# Nanobody design against ThiS

The target is the sulfur carrier protein ThiS from Bacillota.

Target sequence: MTLNGVEKEVPGKISLLELLQQEGFQTERIAVEKNGEIIPKAAYEATWISETDKLEVVSFVGGG

Starting nanobody, numbered sequentially along the chain: EVQLLESGGGLVQPGGSLRLSCAASGRLGRIILMAWFRQAPGKERELVSEILYDGEIKYADSVKGRFTISRDNSKNTLYLQMNSLKPEDTAVYYCNANSMRRARVDDYWGQGTLVTVSS

Modelled complex:
């Protein structure tokens, strides 16, 4: 799978929430896109990640 | 590329109301946050309110209960209903949008609309 353009190995079955926590993301101020679809925060725990998935994770900016 | 255009500013007496609009145009499918900021003369720009793509809303403490942010997705327009206006609300109000692009966020700003609250 790729995360922000970087190949990652994720052994076994992992939820999006677990992946975000392993990678150290602060889930309060991020947006996640899985395979072109933006995933709402309420769905993080129920969304499963496979080896073919492409994830993009960004932090919100404001007050630039 | 996203363009933001604010409108609805003006002169109003204390206790009055105004409704600000921010029309968004361009490549809008990637917007993940829209917000209102304001900057009073001699002060730093401050967040007034924001709305996320999943509907989560936040307000600055100074405007809670008086201001309401909303979004019309069919028109790609962000609104700020400002009630019970005070002289301290006098500022240039800016529309802001965050757009998601790969592992990056692009930050867009309007040119602002002036709100003056004075007797």
């Amino acid at each position: 799978m790729t995360l922000n353009g970087v190949e990652k190995e994720v052994p076994g079955k992992i939820s999006l929430l677990e992946l975000l926590q392993q990678e150290g993301f602060q889930t309060e101020r991020i947006a996640v896109e899985k395979n072109g679809e933006i995933i709402p925060k309420a769905a993080y725990e129920a969304t499963w990640i496979s080896e073919t998935d492409k994830l993009e994770v960004v932090s919100f900016v404001g007050g630039g | 590329e996203v363009q933001l255009l604010e409108s609805g500013g003006g002169l109003v007496q204390p206790g009055g109301s105004l409704r600000l609009s921010c029309a968004a145009s361009g490549r809008l499918g990637r917007i993940i946050l829209m917000a209102w900021f304001r900057q009073a003369p001699g002060k730093e720009r401050e967040l007034v309110s924001e709305i996320l793509y999943d509907g989560e809303i936040k307000y600055a403490d100074s405007v809670k209960g008086r201001f309401t942010i909303s979004r019309d997705n069919s028109k790609n327009t962000l609104y700020l209903q400002m009630n019970s206006l005070k002289p301290e609300d006098t500022a240039v109000y800016y529309c802001n949008a965050n757009s998601m692009r790969r592992a990056r966020v692009d930050d867009y700003w309007g040119q602002g609309t002036l709100v003056t609250v004075s007797s």

Every structure and outcome here reflects a computed view of the interface, not a laboratory measurement.

## 1. I32V and L52D

Binder I32 in CDR1 touches target A31 and F60, and L52 in CDR2 also meets F60. With both replacements, predicted affinity rises, and the variant becomes the parent sequence.

V32 and D52 keep those contacts, and D52 takes over a salt bridge to target K41 from binder E56. Binder D54 also engages K41. Better pairing with this positive charge may explain the gain, though neither replacement is tested alone.

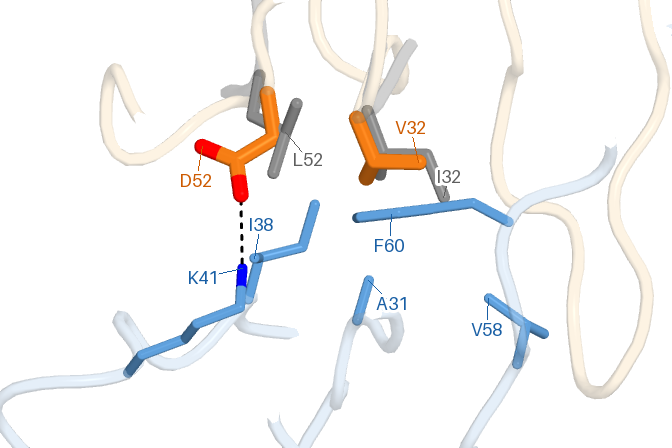
I32V and L52D near target A31, K41 and F60, with old side chains gray, new ones orange and target residues blue. In every panel, a dashed line is a polar contact in that particular model; the text follows the consensus of the predictions, so the two can differ.

## 2. Y53V

Y53 in CDR2 lies against target A31, I38 and F60 and hydrogen-bonds to Y44 and the I39 backbone. With valine, the modelled complex seems more tightly bound, so Y53V is kept.

V53 touches only I38, while binder R30 gains a hydrogen bond to the target's G36 backbone. Removing the ring may let the neighboring loop settle.

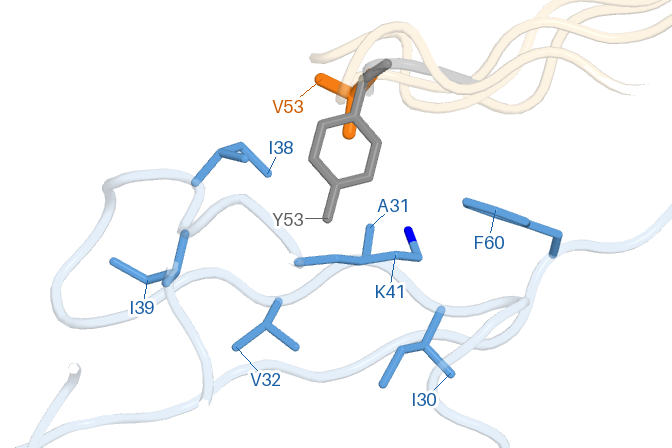
Y53V beside target A31, I38, I39 and F60.

## 3. N98Q

N98 in CDR3 touches target V61 and hydrogen-bonds to its backbone. Predicted affinity worsens with this replacement, and the parent sequence stands.

Q98 keeps both interactions and reaches target F60, but binder R30 loses its bond to G36. That loss may contribute, since the local contacts do not explain the drop.

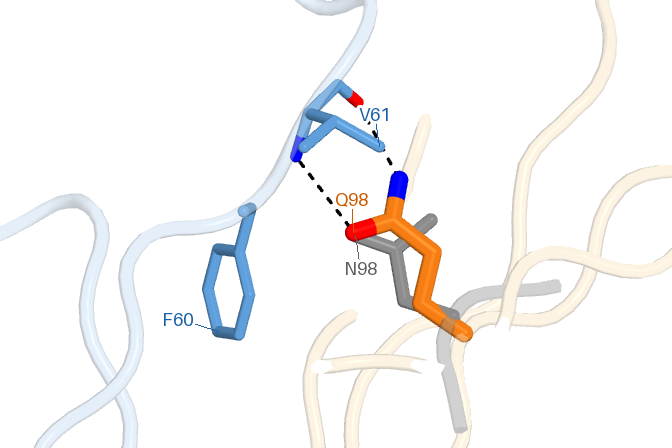
N98Q beside target F60 and V61.

## 4. D54M and R102Y

D54 in CDR2 touches target P40 and holds K41 through a salt bridge and a backbone hydrogen bond. R102 in CDR3 only grazes target E56 and V58. The pair makes the modelled binder far less sticky and is discarded.

M54 rests on I38 and P40 without either bond to K41, while Y102 remains peripheral. The missing charge pair is the likelier cause.

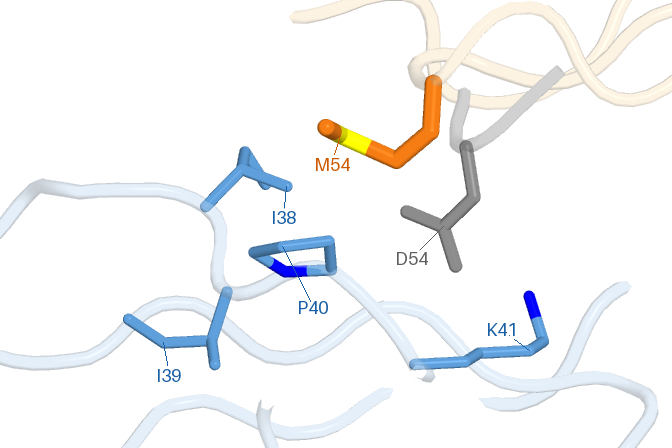
D54M near target I38, P40 and K41.

## 5. L33S and D54S

L33 in CDR1 leans on target F60, and binder D54 grips K41. Against the parent sequence, this variant is predicted to bind far more weakly and is dropped.

No reliable binding arrangement emerges. Serine offers neither leucine's nonpolar surface nor aspartate's charge, so either loss could matter.

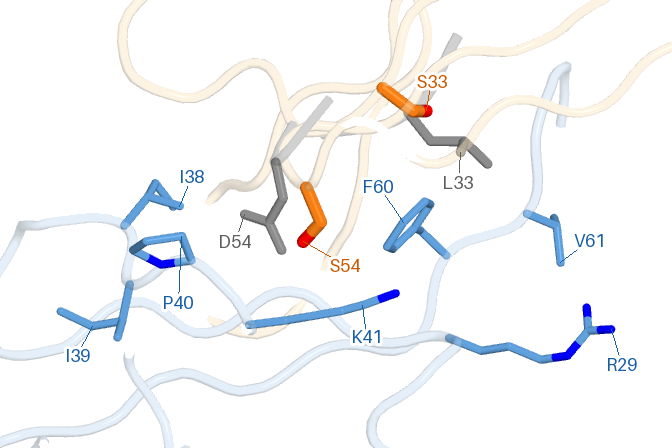
L33S and D54S with target P40, K41 and F60.

## 6. N96Y and N98Q

In CDR3, N96 brushes target V61 and N98 bonds to its backbone. Following these replacements, the binder is expected to hold the target much less tightly, and neither is kept.

The complex is too uncertain to assign contacts. N98Q alone costs less, suggesting that the bulky tyrosine adds to the damage.

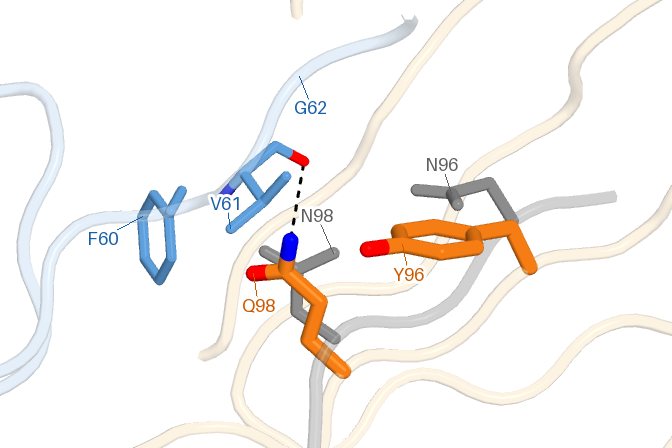
N96Y and N98Q near target F60, V61 and G62.

## 7. V105L

V105 in CDR3 sits against target V58 and V61. For the leucine variant, predicted affinity falls, leaving the parent sequence unchanged.

L105 meets V58 and F60, and the binder shifts, losing N98's bond to V61 and the contacts of R30 and V53 with target I38. In this sequence, the longer side chain seems to displace other anchors.

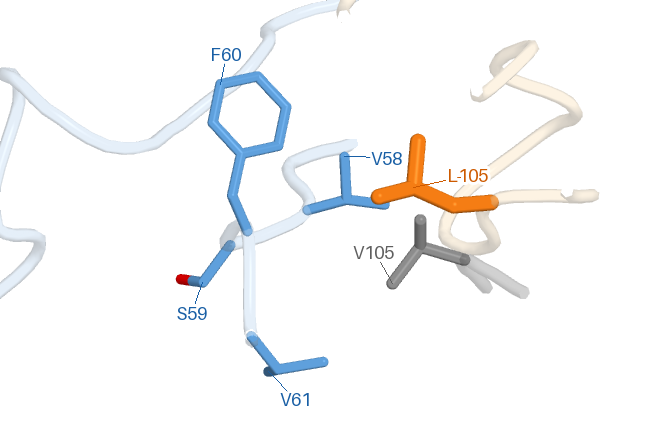
V105L with target V58, F60 and V61.

## 8. R102G and D107V

In CDR3, R102 skims target E56 and V58, and D107 touches V61. With both replacements, the modelled complex seems tighter, and they enter the parent sequence.

G102 stays peripheral and V107 still meets V61. Framework L47 gains contact with target G63, while N98 and V105 ease away from V61. Valine plausibly suits that nonpolar neighbor better than a charge does, and glycine may relax the loop, but their effects cannot be separated.

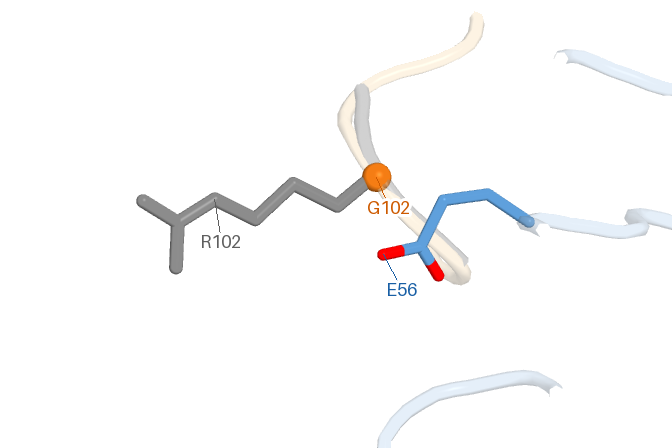
R102G near target E56.

## 9. M100F and G102R

M100 in CDR3 lies across target E33, E56 and V58, while G102 hardly reaches the target. Predicted affinity worsens sharply, so the pair is set aside.

F100 adds target A31 and R102 forms a salt bridge with E56. However, binder R30 loses its packing against E33 and I38 and its bond to G36. The new contacts may come at the expense of a more useful anchor.

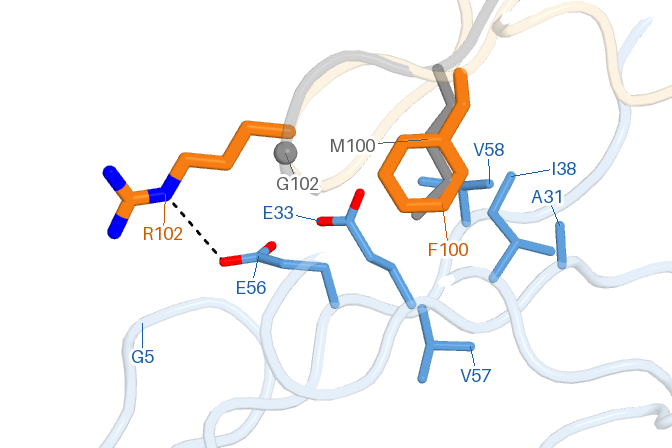
M100F and G102R with target A31, E33, E56 and V58.

## 10. E56D and N98Q

Binder E56 in CDR2 has no lasting target contact, and N98 bonds to the V61 backbone. The replacements leave the modelled binder about as sticky as before and are not carried forward.

D56 only grazes target K41. Q98 keeps the backbone bond and touches F60 and V61. The preserved bond is consistent with a level result.

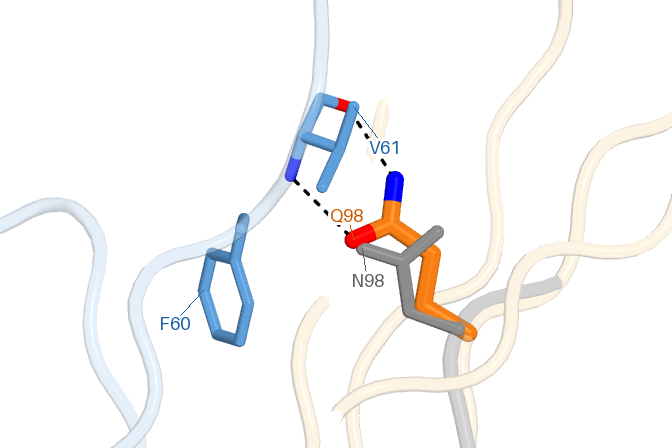
N98Q next to target F60 and V61.

## 11. V32M and V105I

V32 in CDR1 contacts target A31 and F60, and V105 in CDR3 lightly touches V58, S59 and V61. This variant is predicted to bind far more weakly than the parent sequence, which stays.

No dependable pose is found. Both side chains grow, so crowding is possible, but no contacts are available to confirm it.

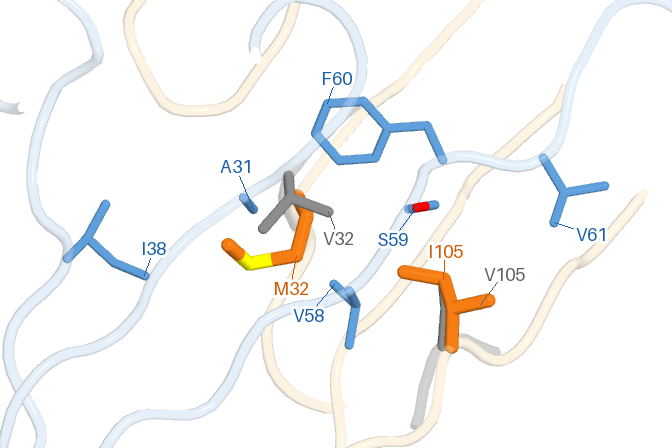
V32M and V105I with target A31, V58, F60 and V61.

## 12. V53S and G102T

V53 in CDR2 now only brushes target A31 and I38, and G102 in CDR3 skims target E56 and V58. After these replacements, much looser binding is expected, and both are discarded.

S53 has no persistent contact, T102 grazes E56, and binder R30 loses packing against E33. Lost nonpolar surface or a stiffer CDR3 could contribute, though such small contact changes hardly explain the size of the drop.

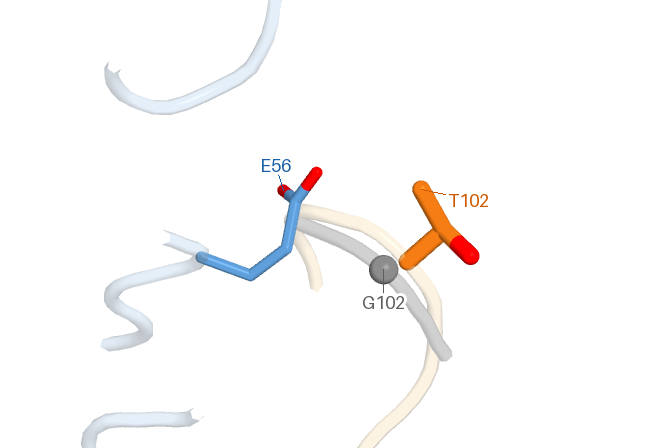
G102T near target E56.

## 13. D54W and N98M

D54 in CDR2 binds target K41, and N98 in CDR3 bonds to the V61 backbone. Predicted affinity falls steeply for this variant, so the parent sequence remains.

The binder's placement becomes unreliable. Tryptophan cannot form the salt bridge and methionine lacks the hydrogen-bonding amide, so two polar anchors are probably lost together.

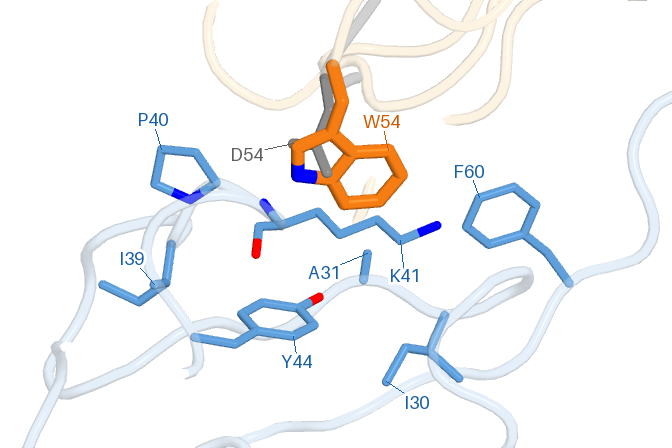
D54W with target P40, K41 and Y44.

## 14. N98Q and V105L

In CDR3, N98 bonds to target V61, while V105 makes only light contact with V58, S59 and V61. With the pair, the modelled complex seems more tightly bound, and this becomes the parent sequence.

Q98 keeps the bond and packs against V61, and L105 covers V58 and V61, although framework F37 and L47 lose target G63. Each replacement alone lowered predicted affinity before R102G and D107V. The longer side chains may now fit because of each other, the altered loop, or both.

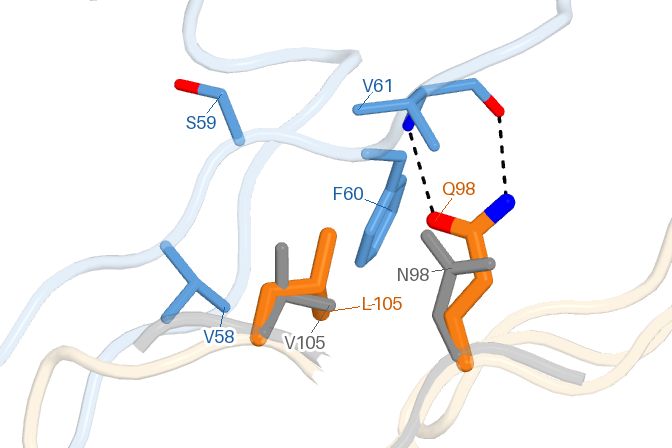
N98Q and V105L with target V58, F60 and V61.

## 15. R30Y and A103V

R30 in CDR1 touches target E33 and I38, forms a salt bridge with E33 and bonds to the G36 backbone. A103 in CDR3 touches target N4. Predicted affinity is much worse, and the pair is dropped.

Y30 retains only I38, while V103 adds target E56. Losing arginine's polar interactions probably dominates, though it is not tested separately.

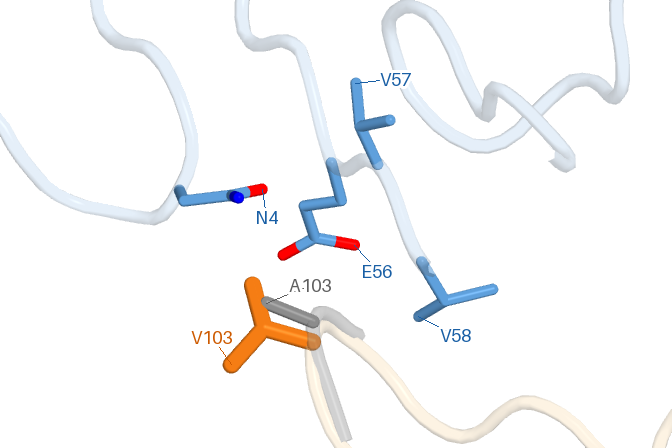
A103V near target N4 and E56.

## 16. L105S

L105 in CDR3 covers target V58 and V61. Serine makes the modelled binder less sticky, so leucine stays.

S105 reaches only V58, and framework F37 loses target G62, despite new contacts from L47 to G63 and Q98 to F60. A small polar side chain probably covers the two valines poorly.

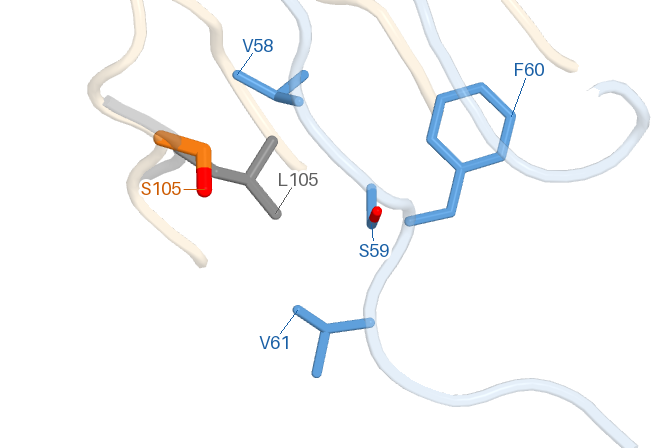
L105S with target V58 and V61.

## What ThiS wants from a binder

The best design comes from trial 14 and carries I32V, L52D, Y53V, N98Q, R102G, V105L and D107V. Its modelled interface is confident, and it is predicted to bind far better than the start.

Final sequence: EVQLLESGGGLVQPGGSLRLSCAASGRLGRIVLMAWFRQAPGKERELVSEIDVDGEIKYADSVKGRFTISRDNSKNTLYLQMNSLKPEDTAVYYCNAQSMRGARLDVYWGQGTLVTVSS

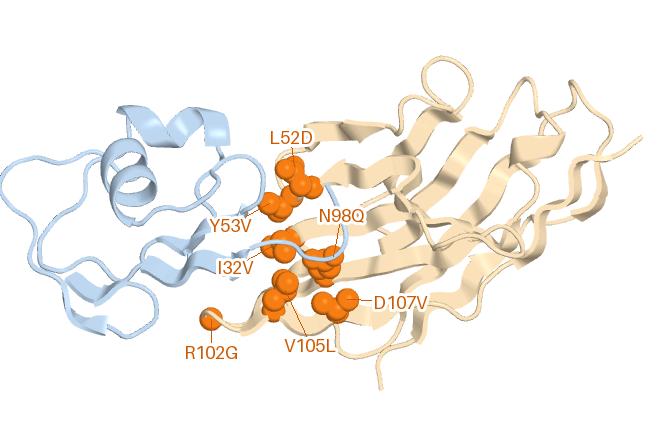
The final complex, with the target pale blue, the binder pale orange and side chains that differ from the start as orange spheres.

The predictions favor complementary charges: binder D52 and D54 at target K41, and binder R30 at target E33 and the G36 backbone. Binder E50 also pairs with target R29, but is untested.

They also favor aliphatic side chains on the target's nonpolar surface: binder V32 and L33 at F60, V53 at I38, M100 across the strands around A31 and V58, and L105 and V107 at V61. Binder position 98 appears to need an amide for the V61 backbone, with glutamine favored alongside L105 in the final loop. Glycine accompanies the best results at 102.

Avoid removing the charge at binder position 30 or 54, placing serine at nonpolar contacts, or adding aromatic bulk to CDR3. Most of these warnings come from paired replacements, so individual blame is uncertain. Extra contacts do not guarantee better predicted binding, especially when they disturb R30.